The target is a NUMOD4 domain-containing protein from Chryseobacterium.

Target sequence: MAEGLMKLLSLSLESFPNEVWEEIPGYEDRYMVSNYARVKSIINRNPRIIKKSISSGKYKVTLVNKRGRITSIGCGRLVAKTFIREPNSDEVVRYRDENVLNDILSNIYFSTRSECLRASPRRNRMSISGERNGMAILTTNQVIEIRKKRNNGNTYNQLKDEYKVSIGCIHNIITRKKWKTV

Starting design, a helical minibinder of 69 residues: NEEEEEDERNFRRFLGDARDMIERALRKIEATDDPEKREQHALTIEIALQMVEDEAEAHRERAAERAAQ

The predicted pose of the binder on its target:
Amino acid sequence: MAEGLMKLLSLSLESFPNEVWEEIPGYEDRYMVSNYARVKSIINRNPRIIKKSISSGKYKVTLVNKRGRITSIGCGRLVAKTFIREPNSDEVVRYRDENVLNDILSNIYFSTRSECLRASPRRNRMSISGERNGMAILTTNQVIEIRKKRNNGNTYNQLKDEYKVSIGCIHNIITRKKWKTV
Amino acid sequence: NEEEEEDERNFRRFLGDARDMIERALRKIEATDDPEKREQHALTIEIALQMVEDEAEAHRERAAERAAQ
């Protein structure tokens, strides 16, 4: 599992930097989901992070609505429906980094089933054990650390190896192409 | 040409989705007096704006790469 994916699985109630929580539609006062794809139960004012399961190679959680109905739903779909909108019947969640376990809001988007098949038929058929472009998910603090270390003389290659991200990622951080508000 | 057209469709869809995120968050802000909830919804808007900025830059970069081929 990529190092960045460990953050998605954190059970700590403490929020990560830049983590925002929204109530899941249809589960108001019961469950929230974050932009980092963590799911929190707030039932009976007793908050806890819901442990994810894996089904068909994707992270899922099981939720219970106010009528007692039990539903297992993919974490990527929860993030999308909570923050963006309800998907159309022919829409699926796609992953910008091609890692179907990386359900963070900035990594997902809606696509139609036919567009998904055309874009990458071979990648769509690769096993879960195949090569992945899973990138570490950097925190705001890590971005600040990277910039500080660069100012102190660290090379792009040293930073790439330490934080397990691409050279391009380091470049975008240093030149402020990404993380402009940090 | 087919790649460019698909990229444009995806970009327009993304912008529409980002607009929906922002509009939804604004409606939630207007619907509550709880300052903590209002702050969370405002942070959602900041996230959406950052996503737009990032995708717009990626979109321009892809167009430049196609033009250089």
């Amino acid at each position: 599992m990529a190092e960045g994916l460990m953050k998605l699985l954190s059970l700590s109630l403490e929020s990560f930097p830049n983590e925002v929580w929204e109530e899941i539609p249809g589960y108001e006062d019961r469950y929230m989901v974050s932009n980092y794809a963590r799911v929190k139960s707030i039932i009976n004012r007793n908050p806890r992070i819901i442990k994810k399961s894996i089904s068909s190679g994707k992270y899922k959680v099981t939720l219970v609505n106010k009528r007692g109905r039990i539903t297992s739903i993919g974490c990527g779909r929860l993030v999308a429906k909570t923050f963006i909108r309800e998907p159309n019947s022919d829409e699926v969640v796609r992953y910008r980094d091609e890692n179907v376990l990386n359900d963070i809001l900035s990594n997902i988007y809606f696509s139609t089933r036919s567009e998904c098949l055309r874009a990458s038929p071979r990648r769509n058929r690769m096993s879960i054990s195949g090569e992945r472009n899973g990138m570490a998910i950097l925190t705001t603090n890590q971005v600040i650390e990277i910039r500080k270390k660069r100012n102190n003389g660290n090379t792009y290659n040293q930073l790439k190896d330490e934080y397990k991200v691409s050279i391009g990622c380091i470049h975008n951080i240093i030149t402020r192409k990404k993380w402009k508000t940090v | 040409n087919e790649e460019e057209e698909e990229d444009e469709r995806n970009f327009r869809r993304f912008l529409g989705d980002a607009r929906d995120m922002i509009e939804r968050a604004l409606r939630k802000i207007e619907a509550t007096d709880d300052p903590e909830k209002r702050e969370q919804h405002a942070l959602t808007i900041e996230i959406a704006l950052q996503m737009v900025e990032d995708e717009a830059e990626a979109h321009r970069e892809r167009a430049a790469e196609r033009a250089a081929q």

The site combines a hydrophobic patch, made of target Val20, Phe83, Ile84 and Leu105, with charged residues such as Glu22, Arg85, Arg96 and Glu115. Every structure and every effect on binding here is a computational prediction rather than a measurement. Each trial makes one replacement in the reference, the best design so far.

## Trial 1: Glu57Gly

Q: Binder Glu57, in helix 2, rests against target Lys177 and forms a salt bridge with it. If the reference acquires Glu57Gly, which way does binding move?

A: Downward, the prediction says, so Glu57 stays. The variant cannot be placed reliably on the target. Glycine removes the charge and tends to loosen helices, and either could be responsible.

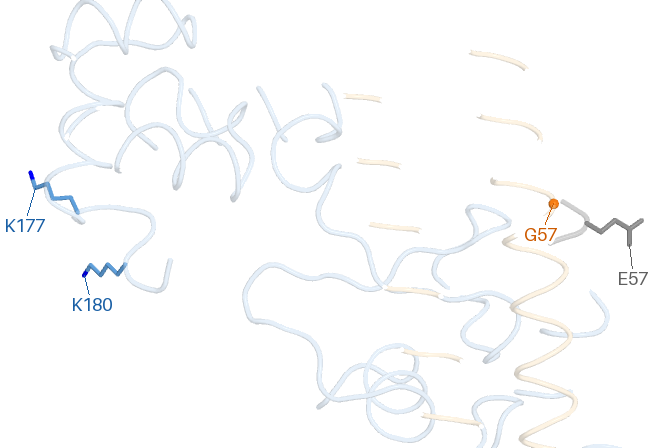
Glu57Gly near target Lys177 and Lys180, with the old side chain in gray, the new residue in orange and target residues in blue. These views use one predicted model apiece and draw its polar contacts as dashes; only those that persist from model to model count as bonds in the text.

## Trial 2: Glu55Asn

Q: Binder Glu55, in helix 2, forms a salt bridge with target Arg96. Is Glu55Asn expected to enhance or reduce affinity?

A: It is expected to do neither, and the reference stands. Asn55 only grazes Arg96, and the binder shifts, its Arg13 trading target Glu115 for Glu91. The bridge to Arg96 seems dispensable here, perhaps because other contacts compensate.

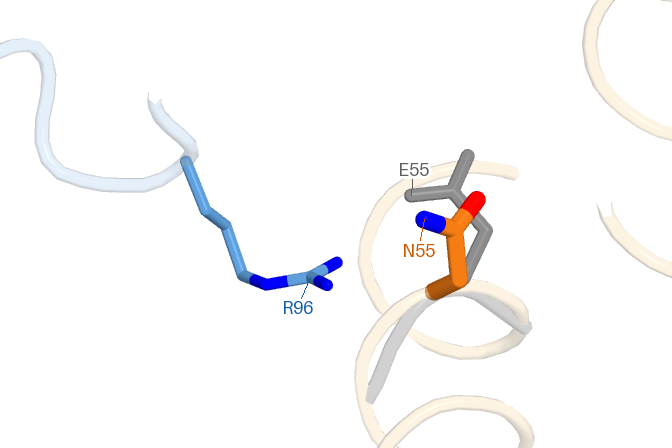
Glu55Asn beside target Arg96, with the old binder laid onto the new pose.

## Trial 3: Glu55Leu

Q: Glu55Leu puts a hydrophobic side chain in place of that same partner of target Arg96. What is the predicted effect on binding?

A: Negative, so Glu55 remains. No dependable pose emerges. Since uncharged asparagine is tolerated, the likely problem is losing polarity beside the arginine.

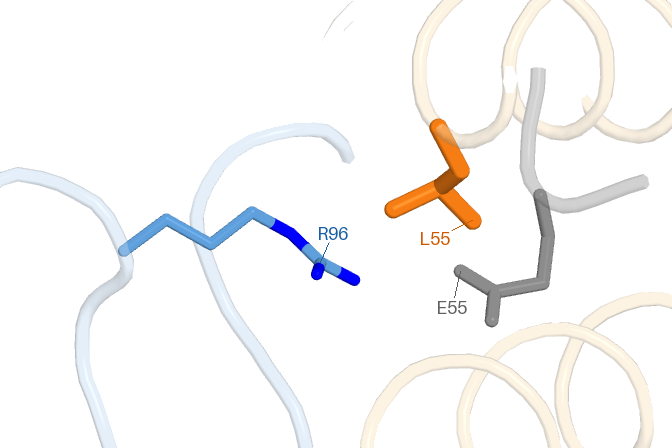
Glu55Leu beside target Arg96.

## Trial 4: Asp17Leu

Q: Binder Asp17, in helix 1, lies against target Ile84 and pairs with the charge of Arg85. Where would Asp17Leu take binding?

A: Far downward, by prediction, and the replacement is dropped. The variant's placement is uncertain. Leucine might seem a good neighbor for Ile84, but this spot may need a polar group.

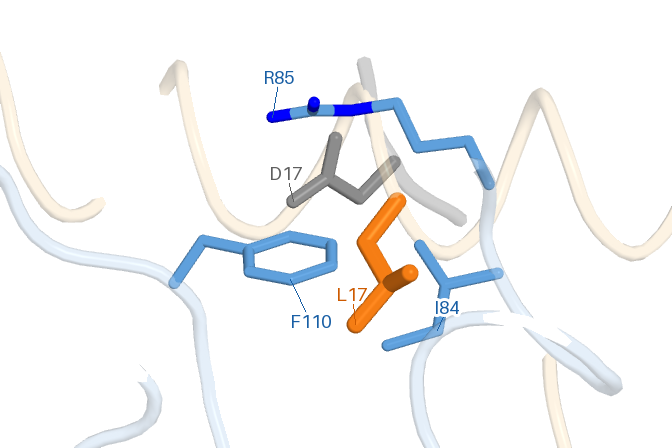
Asp17Leu among target Ile84, Arg85 and Phe110, with the variant laid onto the earlier pose.

## Trial 5: Phe14Tyr

Q: Binder Phe14, in helix 1, just brushes target Arg96. Should we expect Phe14Tyr to enhance or reduce affinity?

A: It is expected to enhance it, and this becomes the reference. Tyr14 hydrogen-bonds to target Arg96 and packs against both Arg96 and Tyr109. The pose shifts, costing binder His41 and Thr44 their hydrogen bonds to target Glu22. The added hydroxyl probably anchors a ring that previously did little.

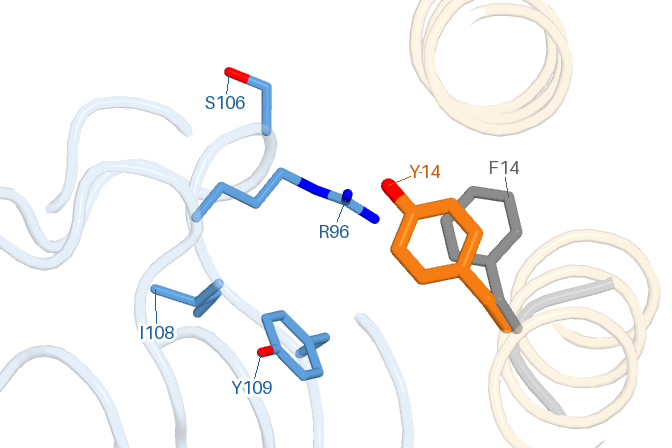
Phe14Tyr among target Arg96, Ser106, Ile108 and Tyr109, with the old binder laid onto the new pose.

## Trial 6: Leu43Phe

Q: Binder Leu43, in helix 2, sits against the target loop residues Asn18 and Val20. What is the computed effect of Leu43Phe on binding?

A: Negative, and strongly so; Leu43 stays. Phe43 keeps Val20 but loses Asn18 as the binder moves. A rigid ring may fit this loop less well than leucine does.

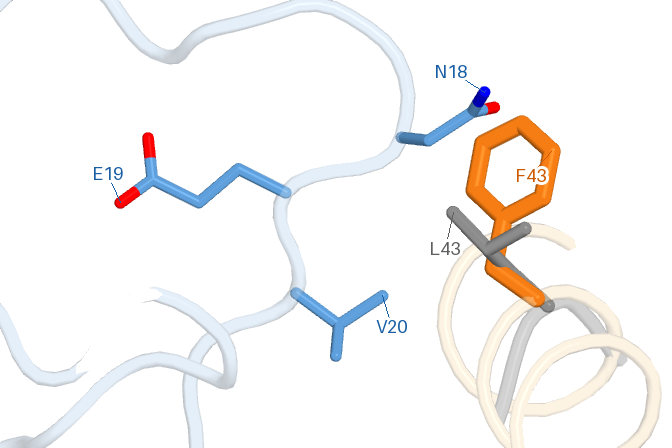
Leu43Phe beside target Asn18, Glu19 and Val20.

## Trial 7: Glu2Asp

Q: Binder Glu2, at the start of helix 1, has no lasting contact with the target. If the reference takes on Glu2Asp, which way does binding go?

A: Probably nowhere: the prediction is flat, and the reference is unchanged. Asp2 finds no steady partner either, so shortening the side chain presumably matters little.

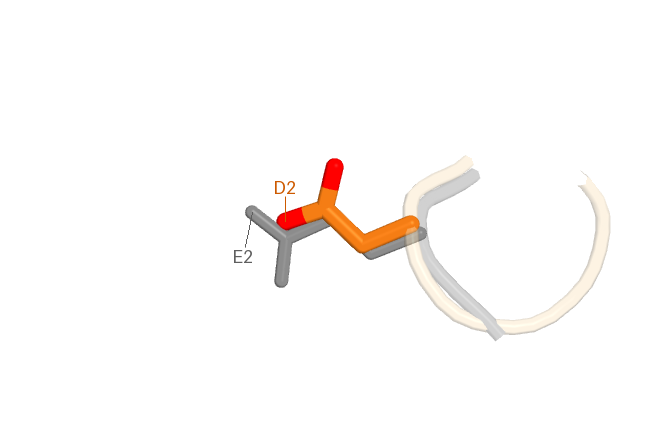
Glu2Asp, with the old binder laid onto the new pose and no target residue close enough to draw.

## Trial 8: Asp17Trp

Q: Binder Asp17 now packs against target Ile84 and Arg85, keeping its salt bridge to the latter. Is Asp17Trp expected to raise or lower affinity?

A: It is expected to lower it, and is not kept. Trp17 lies against target Ile84, Tyr109 and Phe110. In the shifted pose, binder Asp20 takes over the Arg85 bridge, while binder Tyr14 loses its packing with Tyr109. The large ring may recover some contact at its neighbor's expense.

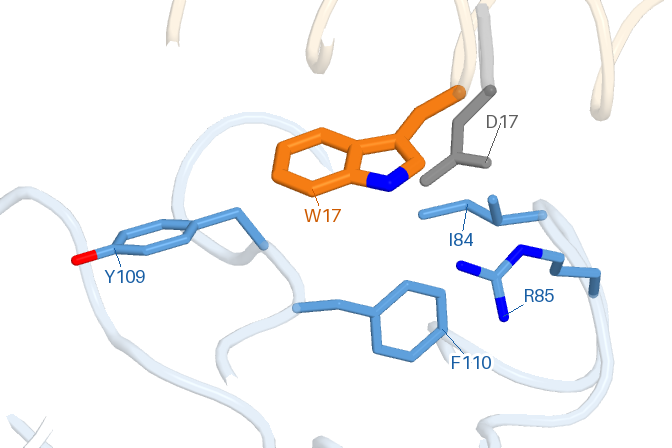
Asp17Trp among target Ile84, Arg85, Tyr109 and Phe110.

## Trial 9: Leu43Trp

Q: Leu43Trp enlarges the binder residue that meets target Asn18 and Val20. What verdict describes its predicted effect on binding?

A: Negative, by a wide margin, so leucine is retained. Trp43 touches the same residues, so the contacts alone do not explain the loss. Together with phenylalanine, it suggests that bulky aromatics fit poorly here.

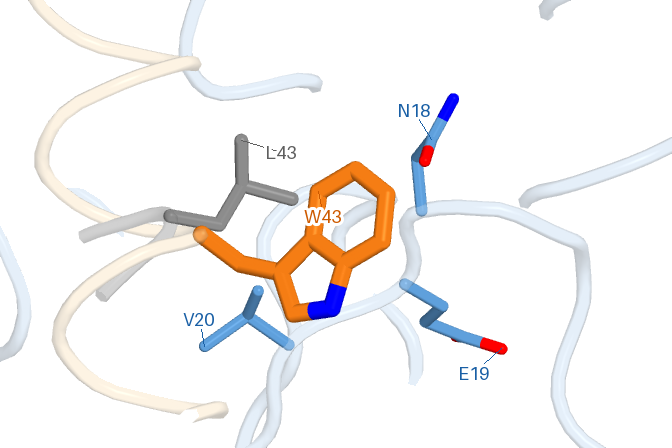
Leu43Trp beside target Asn18, Glu19 and Val20.

## Trial 10: Glu3Asp

Q: Binder Glu3, early in helix 1, has no stable target partner. In which direction would Glu3Asp move binding?

A: Modelled binding stays level, and Glu3 remains. Asp3 is also unengaged. Binder Arg13 no longer sits near the like charge of target Arg85, with no evident benefit.

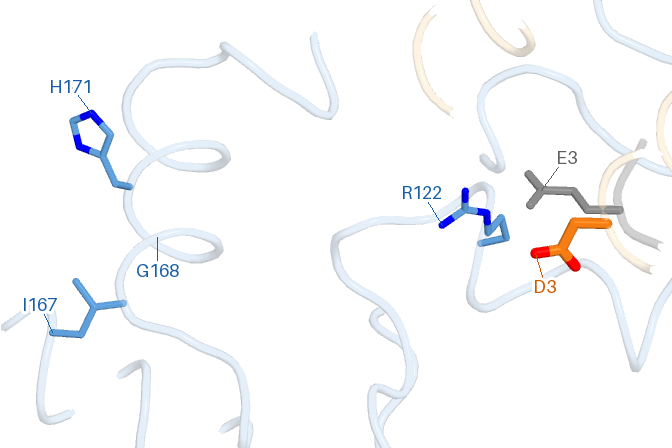
Glu3Asp with target Arg122, Ile167, Gly168 and His171.

## Trial 11: Leu49Arg

Q: Binder Leu49, in helix 2, makes no consistent contact with the target. Is Leu49Arg expected to be affinity-enhancing or affinity-reducing?

A: It is expected to be enhancing, and joins Phe14Tyr in the reference. The pose shifts, but Arg49 has no steady partner either, so contacts do not explain the gain. A charged side chain might simply suit this part of the helix better.

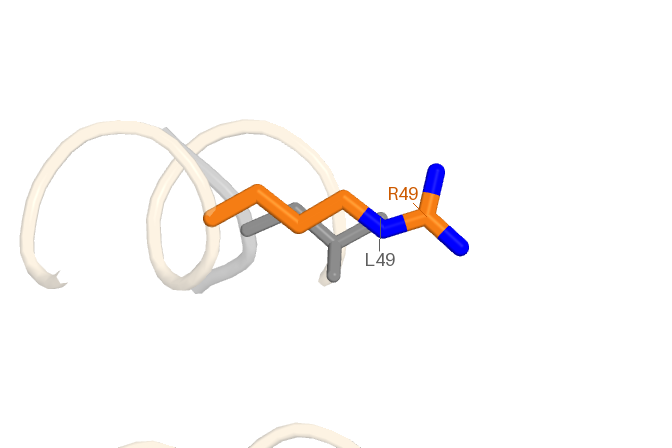
Leu49Arg, with no target residue close enough to draw.

## Trial 12: Asp17Pro

Q: Binder Asp17 still touches target Ile84 and bridges to Arg85. How is Asp17Pro predicted to affect binding?

A: Negatively, and severely; the reference holds. Pro17 keeps only Ile84, and binder Asp20 picks up Arg85 as the pose shifts. Proline has no polar side chain and no backbone amide hydrogen, so it probably both weakens the local interaction and strains helix 1.

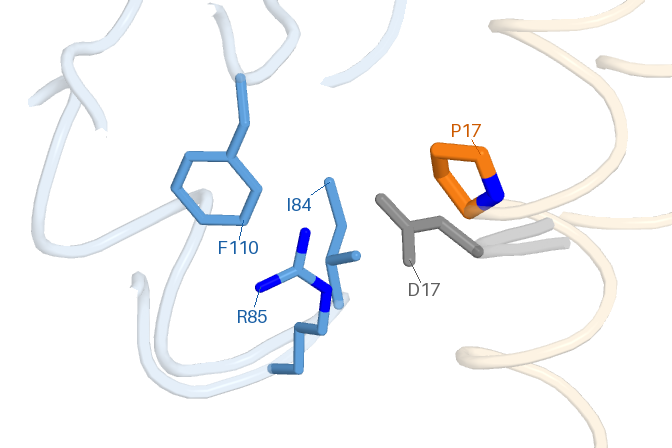
Asp17Pro among target Ile84, Arg85 and Phe110.

## Trial 13: Met21Phe

Q: Binder Met21, in helix 1, leans on target Ile84. Suppose the reference acquires Met21Phe: where does binding go?

A: Sharply downward in the prediction, so Met21 stays. Phe21 meets target Phe83 and Leu105 instead, and the shift separates binder Ile47 from target Asn35. Flexible methionine likely follows this surface in a way that a stiff ring cannot.

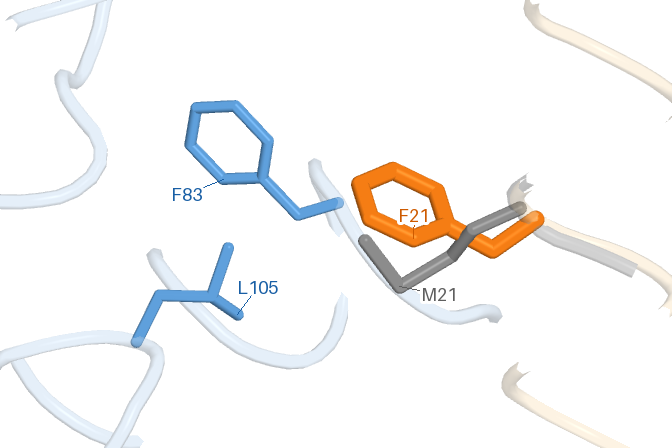
Met21Phe beside target Phe83 and Leu105, with the old binder laid onto the new pose.

## Trial 14: Glu2Met

Q: In the current reference, binder Glu2 makes glancing contact with target Arg123. Is Glu2Met expected to strengthen or weaken binding?

A: Neither is expected, and it is not adopted. Met2 has no lasting partner. The binder shifts and sheds some packing, including that of its Asp17 with target Arg85, apparently at little cost.

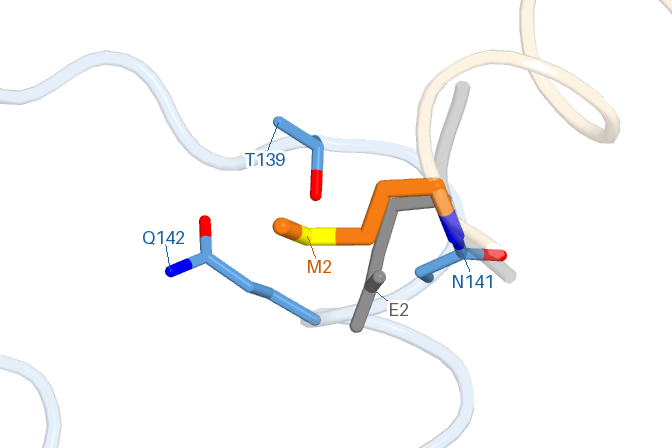
Glu2Met with target Thr139, Asn141 and Gln142, the old binder laid onto the new pose.

## Trial 15: Asp17Asn

Q: Asp17Asn removes the charge from the binder residue that rests on target Ile84 and Arg85 and bridges to the latter. What is the predicted effect on binding?

A: Positive, and the variant becomes the reference. Asn17 packs against target Ile84, Tyr109 and Phe110 and hydrogen-bonds to the Phe110 backbone. As the pose shifts, binder Glu6 gains a salt bridge to target Arg94, and binder Asn10 hydrogen-bonds to Arg94 and touches Tyr109. Binder Arg24 loses its bond to the backbone of target Phe83.

Unlike aspartate, asparagine can donate a side-chain hydrogen bond. Given the losses with leucine, tryptophan and proline, a small polar group seems to matter more here than charge.

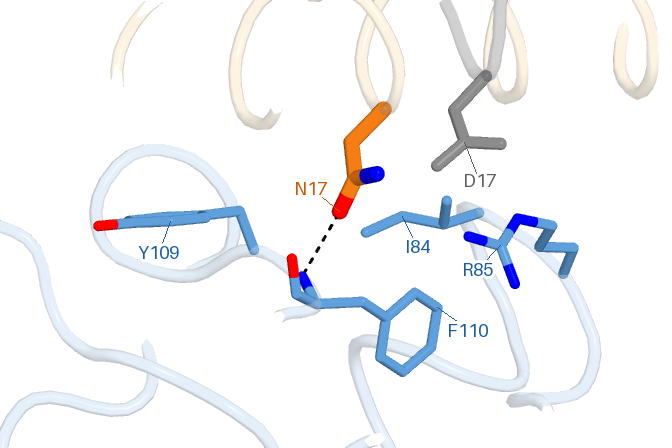
Asp17Asn among target Ile84, Arg85, Tyr109 and Phe110.

## Trial 16: Glu2Pro

Q: Binder Glu2 is again without a steady target contact. Which way would Glu2Pro send binding?

A: Most likely nowhere, as computed, and the reference stands. Pro2 is equally unattached. Proline is usually easier to accommodate at the start of a helix than in its middle, which may explain the contrast with position 17.

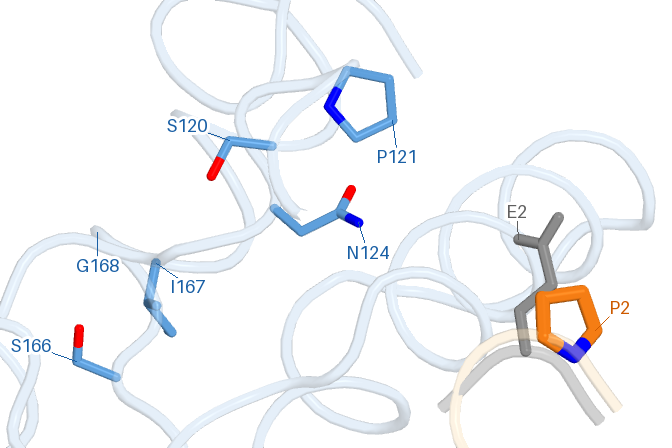
Glu2Pro with target Ser120, Pro121, Asn124, Ser166, Ile167 and Gly168.

## Trial 17: Glu3His

Q: Binder Glu3 still lacks a regular target partner. Is Glu3His expected to enhance or reduce affinity?

A: It is expected to do neither, so Glu3 is kept. His3 forms no persistent contact. As with aspartate, the position appears to contribute little to the interface.

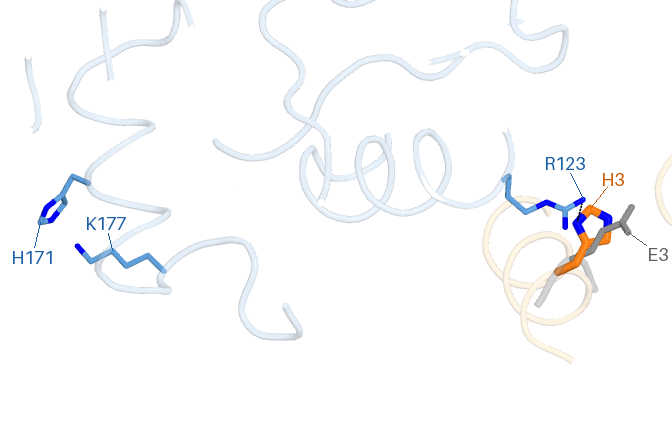
Glu3His with target Arg123, His171 and Lys177.

## What the target wants

The best design carries Phe14Tyr/Asp17Asn/Leu49Arg. It is predicted to bind far better than the starting design, and its interface is modelled with confidence.

Final sequence: NEEEEEDERNFRRYLGNARDMIERALRKIEATDDPEKREQHALTIEIARQMVEDEAEAHRERAAERAAQ

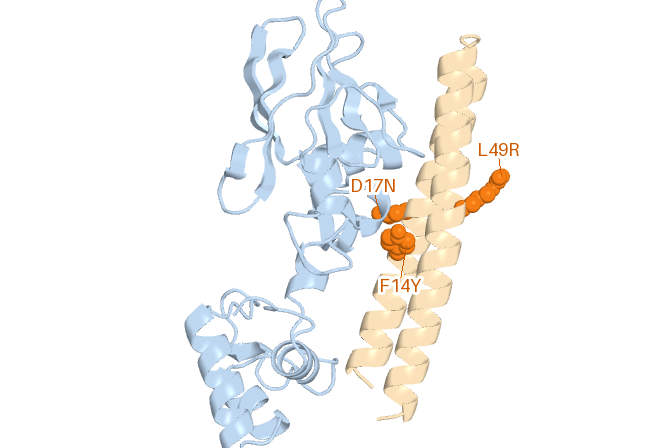
The final complex, with the target in pale blue, the binder in pale orange and the side chains of Phe14Tyr/Asp17Asn/Leu49Arg as orange spheres.

On binder helix 1, the predictions favor side chains that both pack and hydrogen-bond. Position 14 prefers tyrosine to phenylalanine: in the final pose it lies against target Arg96, Ser106 and Tyr109, with its hydrogen bond now going to the Ser106 backbone. Position 17 prefers a small polar residue, with asparagine reaching the target Phe110 backbone. Around them, binder Glu6, Arg13, Asp20 and Arg24 form salt bridges with target Arg94, Glu115, Arg85 and Glu22, respectively, though no trial tests these directly.

Over the hydrophobic patch, the predictions favor nonaromatic side chains: binder Met21 against target Ile84 and Leu105, and binder Leu43 against target Val20. The untested binder Ile47 and Met51 extend this packing. Elsewhere on helix 2, they favor a polar residue at 55 facing target Arg96, glutamate over glycine at 57, and arginine over leucine at 49, despite its lack of a steady contact.

The predicted choices to avoid are aromatic bulk at binder positions 21 and 43, leucine at 55, and leucine, tryptophan or proline at 17. Positions 2 and 3 tolerate every replacement tried but offer no predicted gain.